The target surface covered by the binder was a patch of beta strands, bordered by loops and a short stretch of helix, where hydrophobic side chains lay among charged ones. The target was a TsaA-like domain-containing protein, possibly just one domain of it, and the binder was a nanobody of 118 residues.

Target sequence: MEINPIGTAYKKESSDIMKIEIRQDYAEGLEGIDSLKEIVILYWMHELGKKERKKLKVHPRGDPTRPLAGVFTLRSPLRPNPIGVTKVRLVGREENSLFVEGLDAFDESPVVDIKKA

Starting nanobody: QVQLVESGGGLVQAGGSLRLSCAASGSISNVNLYGWYRQAPGKQRDFLAVILRPGVAFYADSVKGRFTISRDNAKNTAYLQMNSLKVEDTAVYYCAARPSVRSRKKYWGQGTQVTVSS

All structures and binding effects described here were computed, and none was measured. Residues are numbered sequentially along each chain, without an antibody numbering scheme, and every substitution was made in the binder.

At the start, the binder's CDR2 loop lay over target I17, V91 and F99. CDR1 hydrogen bonded to the backbone of target V91, while CDR3 and framework Y37 converged on target E94.

Trial 1 made V101P in CDR3, where the valine rested against target V91. Our calculations indicated that the substitution was neutral toward complex formation, and it was not kept. Proline made the same contact, so either small nonpolar residue apparently served here.

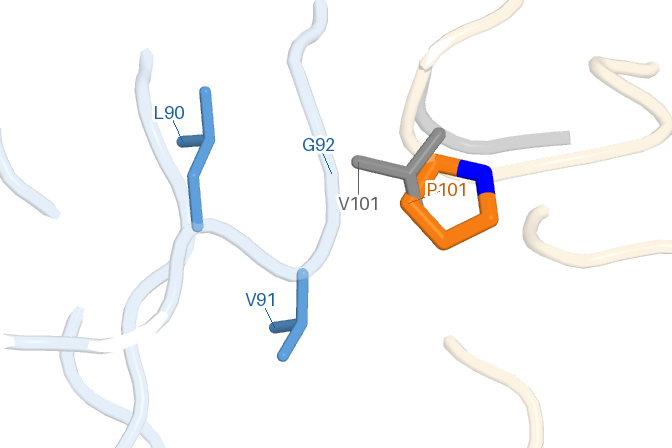
V101P near target L90, V91 and G92, with the old side chain gray, the new one orange and target residues blue. Throughout, dashed lines are the polar contacts of just the one model drawn; some don't hold up in repeat predictions, and the text doesn't count them.

Trial 2 combined V56I/F58Y/R98W. In CDR2, V56 touched target S15 and I17, and F58 touched target K19 and F99. In CDR3, R98 formed a salt bridge with target E94 and a hydrogen bond to the target's R93 backbone. The variant was predicted to bind neither more strongly nor more weakly, and was set aside. Y58 added contact with target K12 and a hydrogen bond to the I17 backbone, but I56 only grazed its neighbors. W98 merely leaned on E94, which also lost its salt bridge to binder K106. Gains and losses may have canceled.

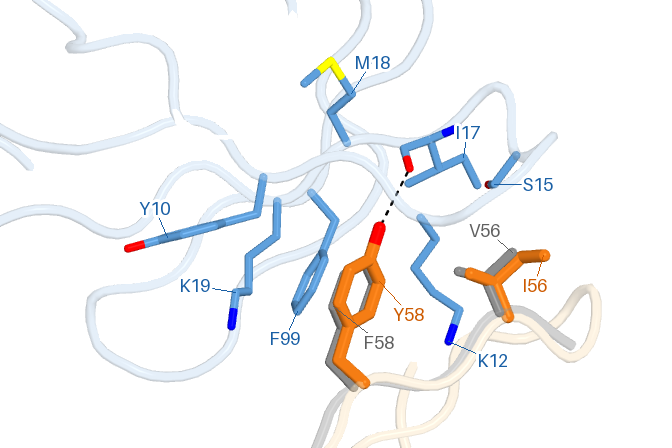
F58Y and V56I near target K12, S15, I17, K19 and F99.

Trial 3 made R102I in CDR3, where the arginine brushed target D34, S35 and K37. Benchmarked against the best design so far, still the starting nanobody, it ranked lower for predicted binding. The variant could not be placed reliably on the target. Isoleucine may have suited this polar edge poorly, though such faint original contacts explained little.

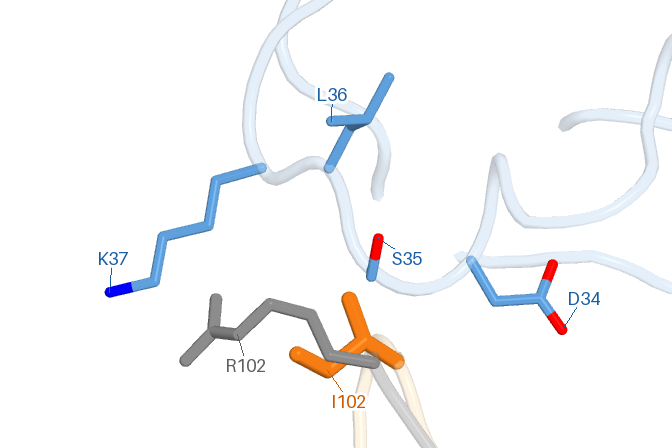
R102I near target D34, S35, L36 and K37.

Trial 4 made L52Q in CDR2, replacing a leucine nestled against target V91 and F99. The modelled grip on the target loosened sharply, and no dependable binding position emerged. A polar amide was probably a poor replacement for a branched hydrocarbon on this hydrophobic patch.

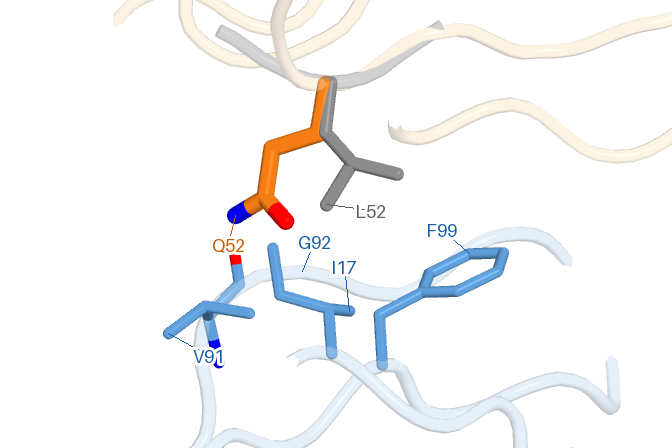
L52Q near target I17, V91, G92 and F99.

Trial 5 combined L33Q/F58W/R98N. L33 in CDR1 skimmed target G92, R93 and E94, F58 lay against target K19 and F99, and R98 held E94 and the R93 backbone. The predicted affinity exceeded that of the starting nanobody, and this became the best design so far. Q33 hydrogen bonded to the R93 backbone, W58 extended its reach to target Y10 and K12, and N98 made no lasting contact. Glutamine seemingly took over the arginine's backbone bond while the larger ring covered more surface, but no single substitution could be credited.

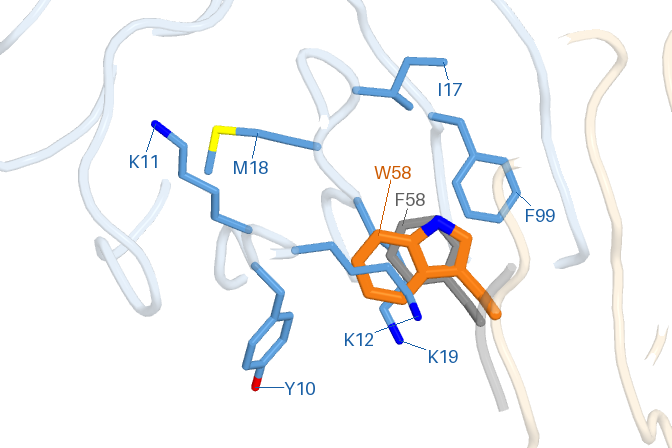
F58W near target Y10, K12, K19 and F99.

Trial 6 applied V56R/W58F/V101P to that design. V56 lightly touched target K12, S15 and I17, W58 spanned target Y10, K12, K19 and F99, and V101 met target L90 and V91. With these substitutions, binding was predicted to be reduced. The nanobody docked differently: R56 paired with target E94, F58 moved onto target I17, V91 and F99, and P101 went to target E13 and S15. The new salt bridge presumably did not repay the loss of the earlier arrangement.

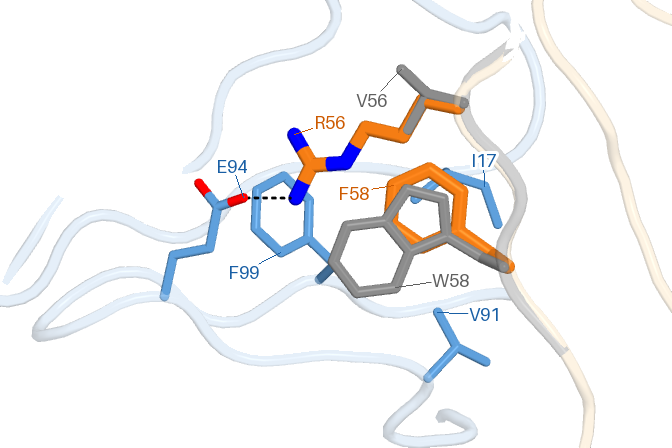
W58F and V56R with target I17, V91, E94 and F99.

Trial 7 made P54L in CDR2, where the proline by now only grazed target I17. The calculations indicated no real effect on complex formation, and proline stayed. Leucine found no stable partner, suggesting that this position contributed little to the interface.

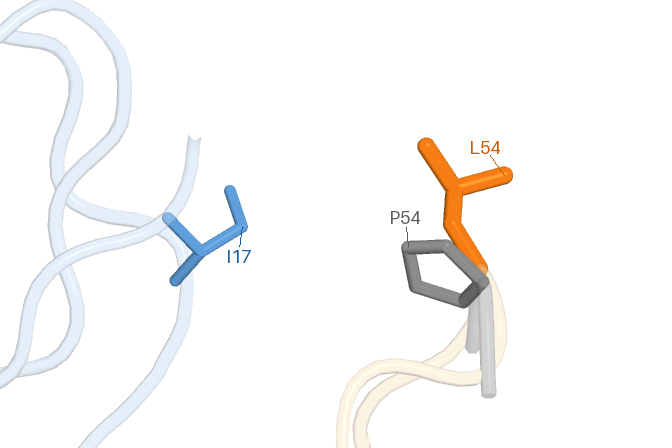
P54L near target I17.

Trial 8 made N32Y in CDR1, replacing the asparagine that hydrogen bonded to the backbone of target V91. The variant was predicted to be a much weaker binder and had no well-defined position on the target. A bulky ring probably could not reproduce the small amide's close approach to the backbone.

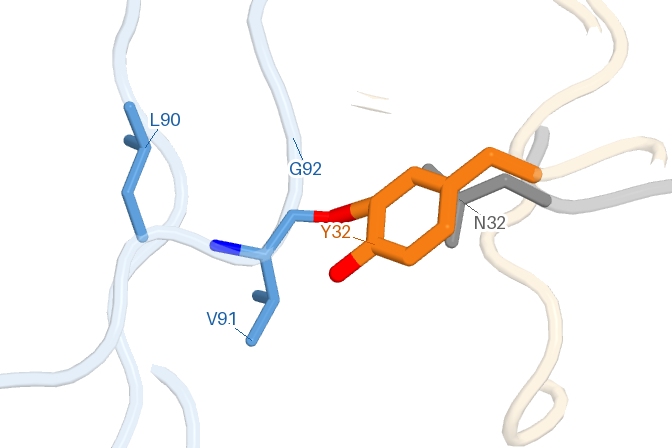
N32Y near target L90, V91 and G92.

Trial 9 combined N32S/L52Y/R102Q. N32 bonded to the target's V91 backbone, L52 now touched target I17 and F99, and R102 lay against target K37. Against the best design so far, the variant ranked far lower for predicted binding, with no trustworthy docked structure. Each position had already proved sensitive on its own, so any of the substitutions could have been responsible.

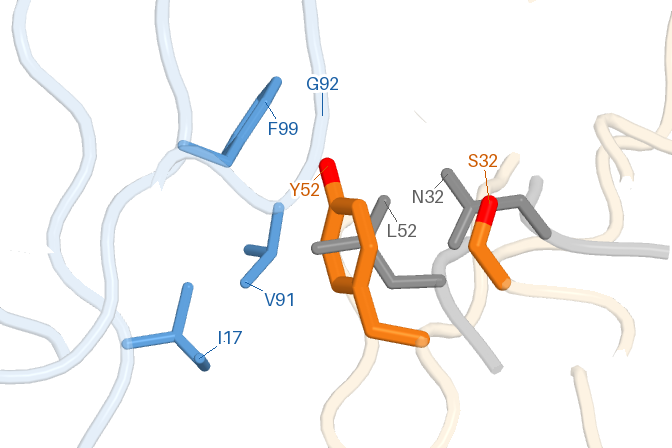
L52Y and N32S near target I17, V91, G92 and F99.

Trial 10 combined L52R/V101I/R102N, changing the leucine on target I17 and F99, the valine on target L90 and V91, and the arginine beside target K37. The modelled grip loosened greatly, and the binder's placement was again uncertain. Putting a charge on the hydrophobic patch was a plausible cause, although the CDR3 substitutions may have contributed.

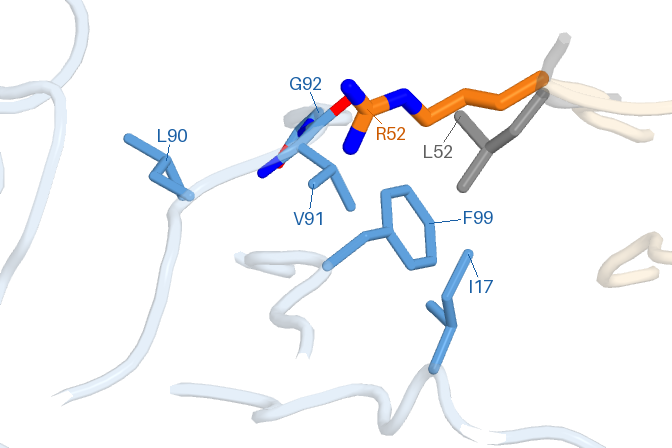
L52R near target I17, V91 and F99.

Trial 11 made A57D in CDR2, where the alanine's backbone hydrogen bonded to target K12. The predicted affinity surpassed that of the best design so far, and the substitution was carried forward. Aspartate preserved the backbone bond and added a salt bridge to the same lysine. The backbone had probably already positioned this residue well for a short acidic side chain to meet the positive charge.

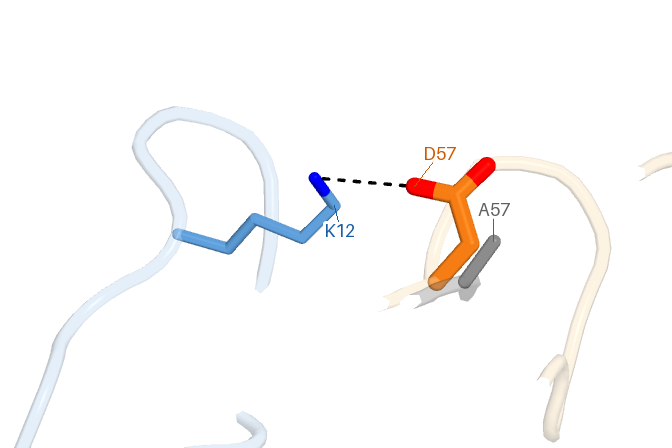
A57D near target K12.

Trial 12 made D57Q, replacing the aspartate that held target K12 through both backbone and side chain. Binding was predicted to be reduced, so aspartate stayed. Glutamine kept the backbone bond but lost the salt bridge. Since both neutral residues tried here fared worse than aspartate, the charge was the likely source of the benefit.

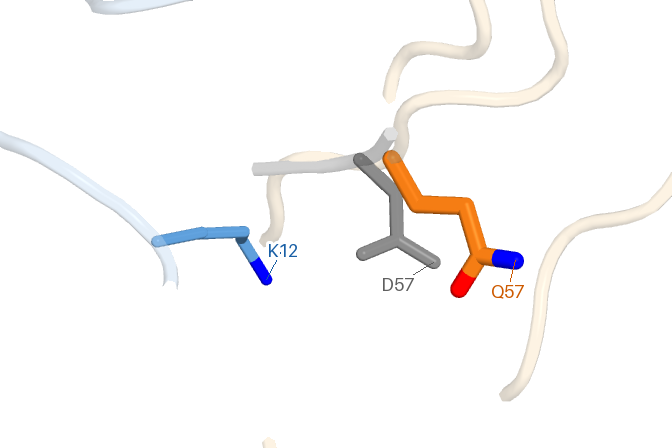
D57Q near target K12.

Trial 13 made R104K in CDR3, where the arginine touched target D34 and R93, close to the latter's positive charge. Our calculations found the substitution neutral toward complex formation, and it was not adopted. Lysine had no persistent target contact. Losing some packing may have been offset by relief from charge repulsion.

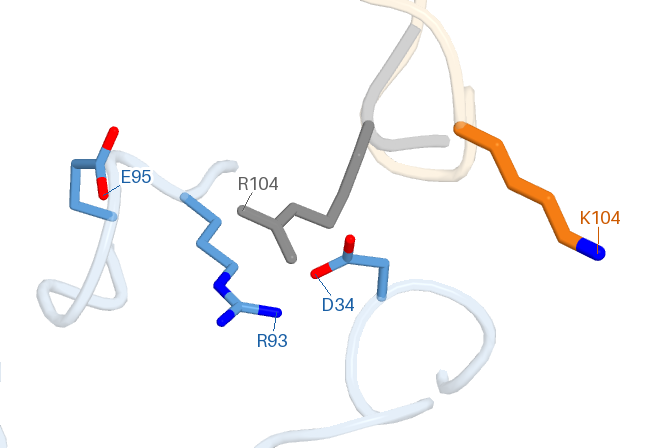
R104K near target D34, R93 and E95.

Trial 14 made V56D, replacing a CDR2 valine that leaned on target I17. The variant was predicted to bind about as well as the best design so far, which remained unchanged. Aspartate still touched I17 and hydrogen bonded to target S15, while binder R53 gained a salt bridge to target E101. The cost of drawing charged groups out of water may have consumed these gains.

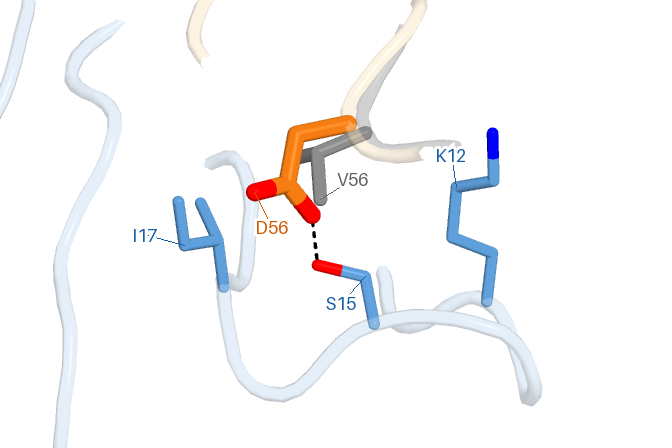
V56D near target K12, S15 and I17.

Trial 15 returned to V101P, now in the design carrying L33Q/A57D/F58W/R98N, with the valine still against target V91. The variant ranked higher for predicted binding and became the best design so far. Proline retained the V91 contact, and neighboring binder R102 gained hydrogen bonds to the backbones of target D34 and L90. Proline restricts the backbone and may have steadied CDR3 in a shape that presented the arginine well. Its neutral result in trial 1 suggested that the benefit depended on the substitutions acquired since.

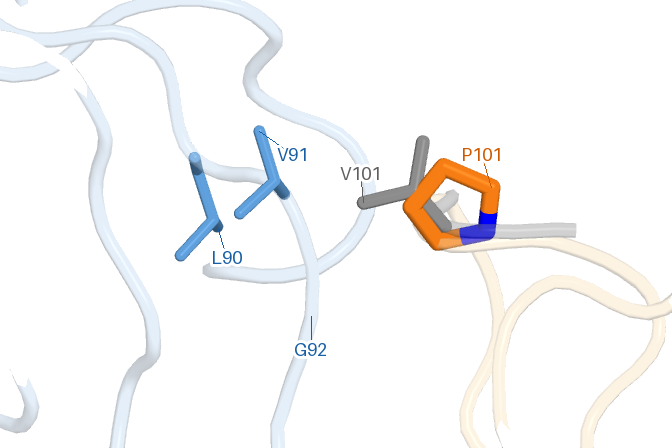
V101P near target L90, V91 and G92.

Trial 16 combined N32D/V50I/R104K. N32 bonded to the target's V91 backbone, V50 in CDR2 touched target F99, and R104 lay against target D34 and R93. The modelled grip loosened markedly. I50 still met F99 and K104 gained a salt bridge to target E31, but D32 only brushed V91, and the P101 contact and R102 backbone bonds disappeared. Aspartate lacks asparagine's side-chain hydrogen bond donor, making N32D a reasonable suspect, though it was not tested alone.

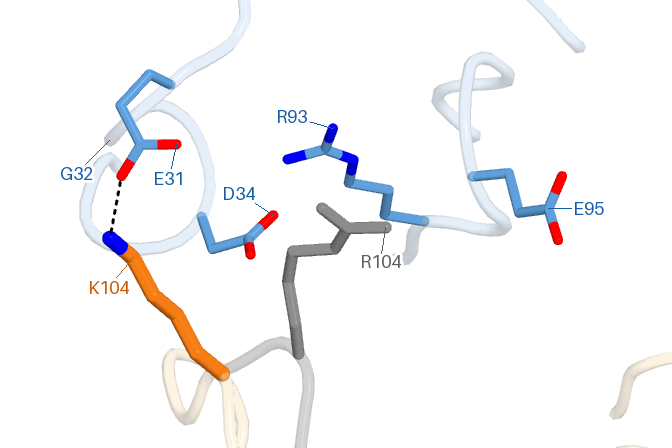
R104K near target E31, D34 and R93.

Trial 17 made S103D in CDR3, where the serine made only glancing contact with target D34. The predicted affinity roughly equaled that of the best design so far, and serine stayed. Aspartate was just as peripheral, probably leaving the like charges too exposed to water to repel much.

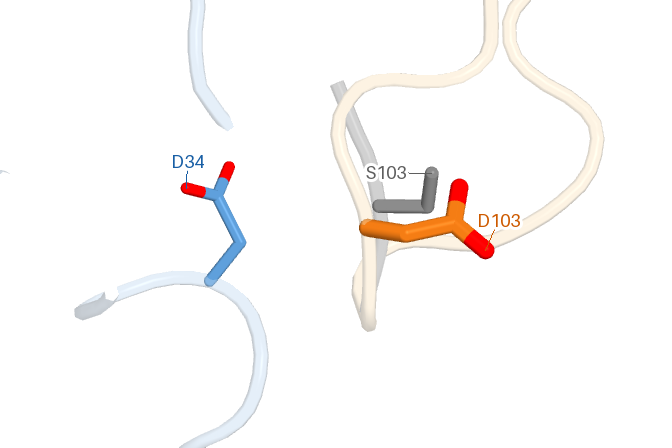
S103D near target D34.

Trial 18 combined L52M/D57E/R102K. L52 sat against target V91 and F99, D57 paired with target K12, and R102 bonded to the target's D34 and L90 backbones while touching S35 and L36. Binding was predicted to be greatly reduced, and no convincing complex was found. Each substitution preserved chemical class, so side-chain length and shape probably mattered, although their separate effects remained unknown.

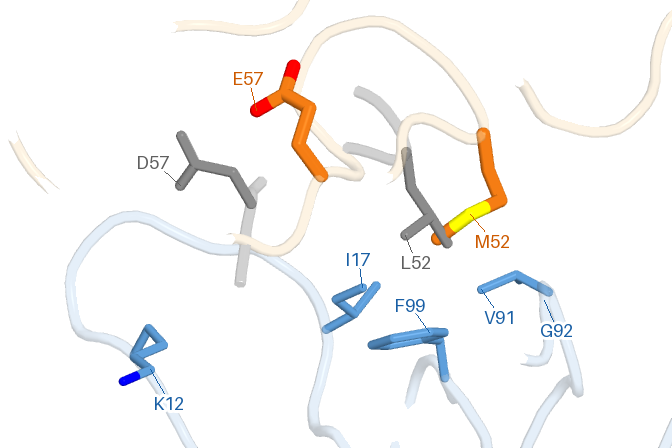
L52M and D57E near target K12, I17, V91 and F99.

The overall best was the design from trial 15, carrying L33Q/A57D/F58W/R98N/V101P. Its predicted binding was far better than that of the starting nanobody, with moderate confidence in the modelled interface.

Final nanobody: QVQLVESGGGLVQAGGSLRLSCAASGSISNVNQYGWYRQAPGKQRDFLAVILRPGVDWYADSVKGRFTISRDNAKNTAYLQMNSLKVEDTAVYYCAANPSPRSRKKYWGQGTQVTVSS

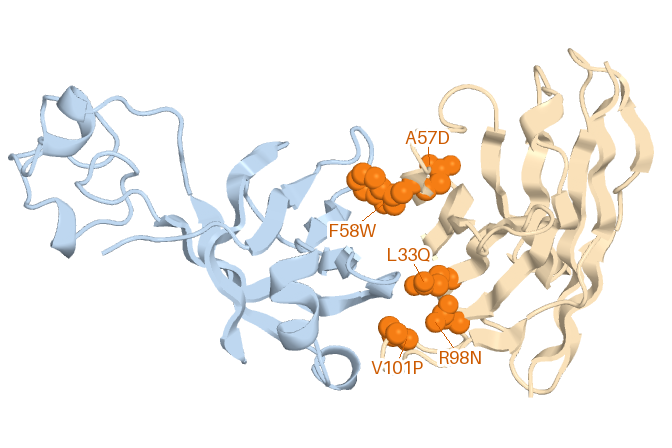
The final complex, with the target pale blue, the binder pale orange and side chains that differ from the start as orange spheres.

For this target, the predictions favored a hydrophobic center ringed by well-placed polar groups. Binder L52 covered target V91 and F99, flanked by V50 and the broad ring of W58. Small amides suited the exposed target backbone, with N32 at V91 and Q33 at R93, although Q33 and W58 were only tested together with R98N. A short acid at binder position 57 matched target K12. Proline at 101, in the later background, accompanied R102 reaching the target's D34 and L90 backbones. Binder Y37 and K106 engaged target E94 but were never varied.

Binder positions 54, 56, 103 and 104 tolerated the single substitutions tried, without predicted gain. The predictions argued against removing the charge at 57 and against replacing N32, L52 or R102, since every variant that changed one of those residues fared worse, even when the replacements were chemically similar.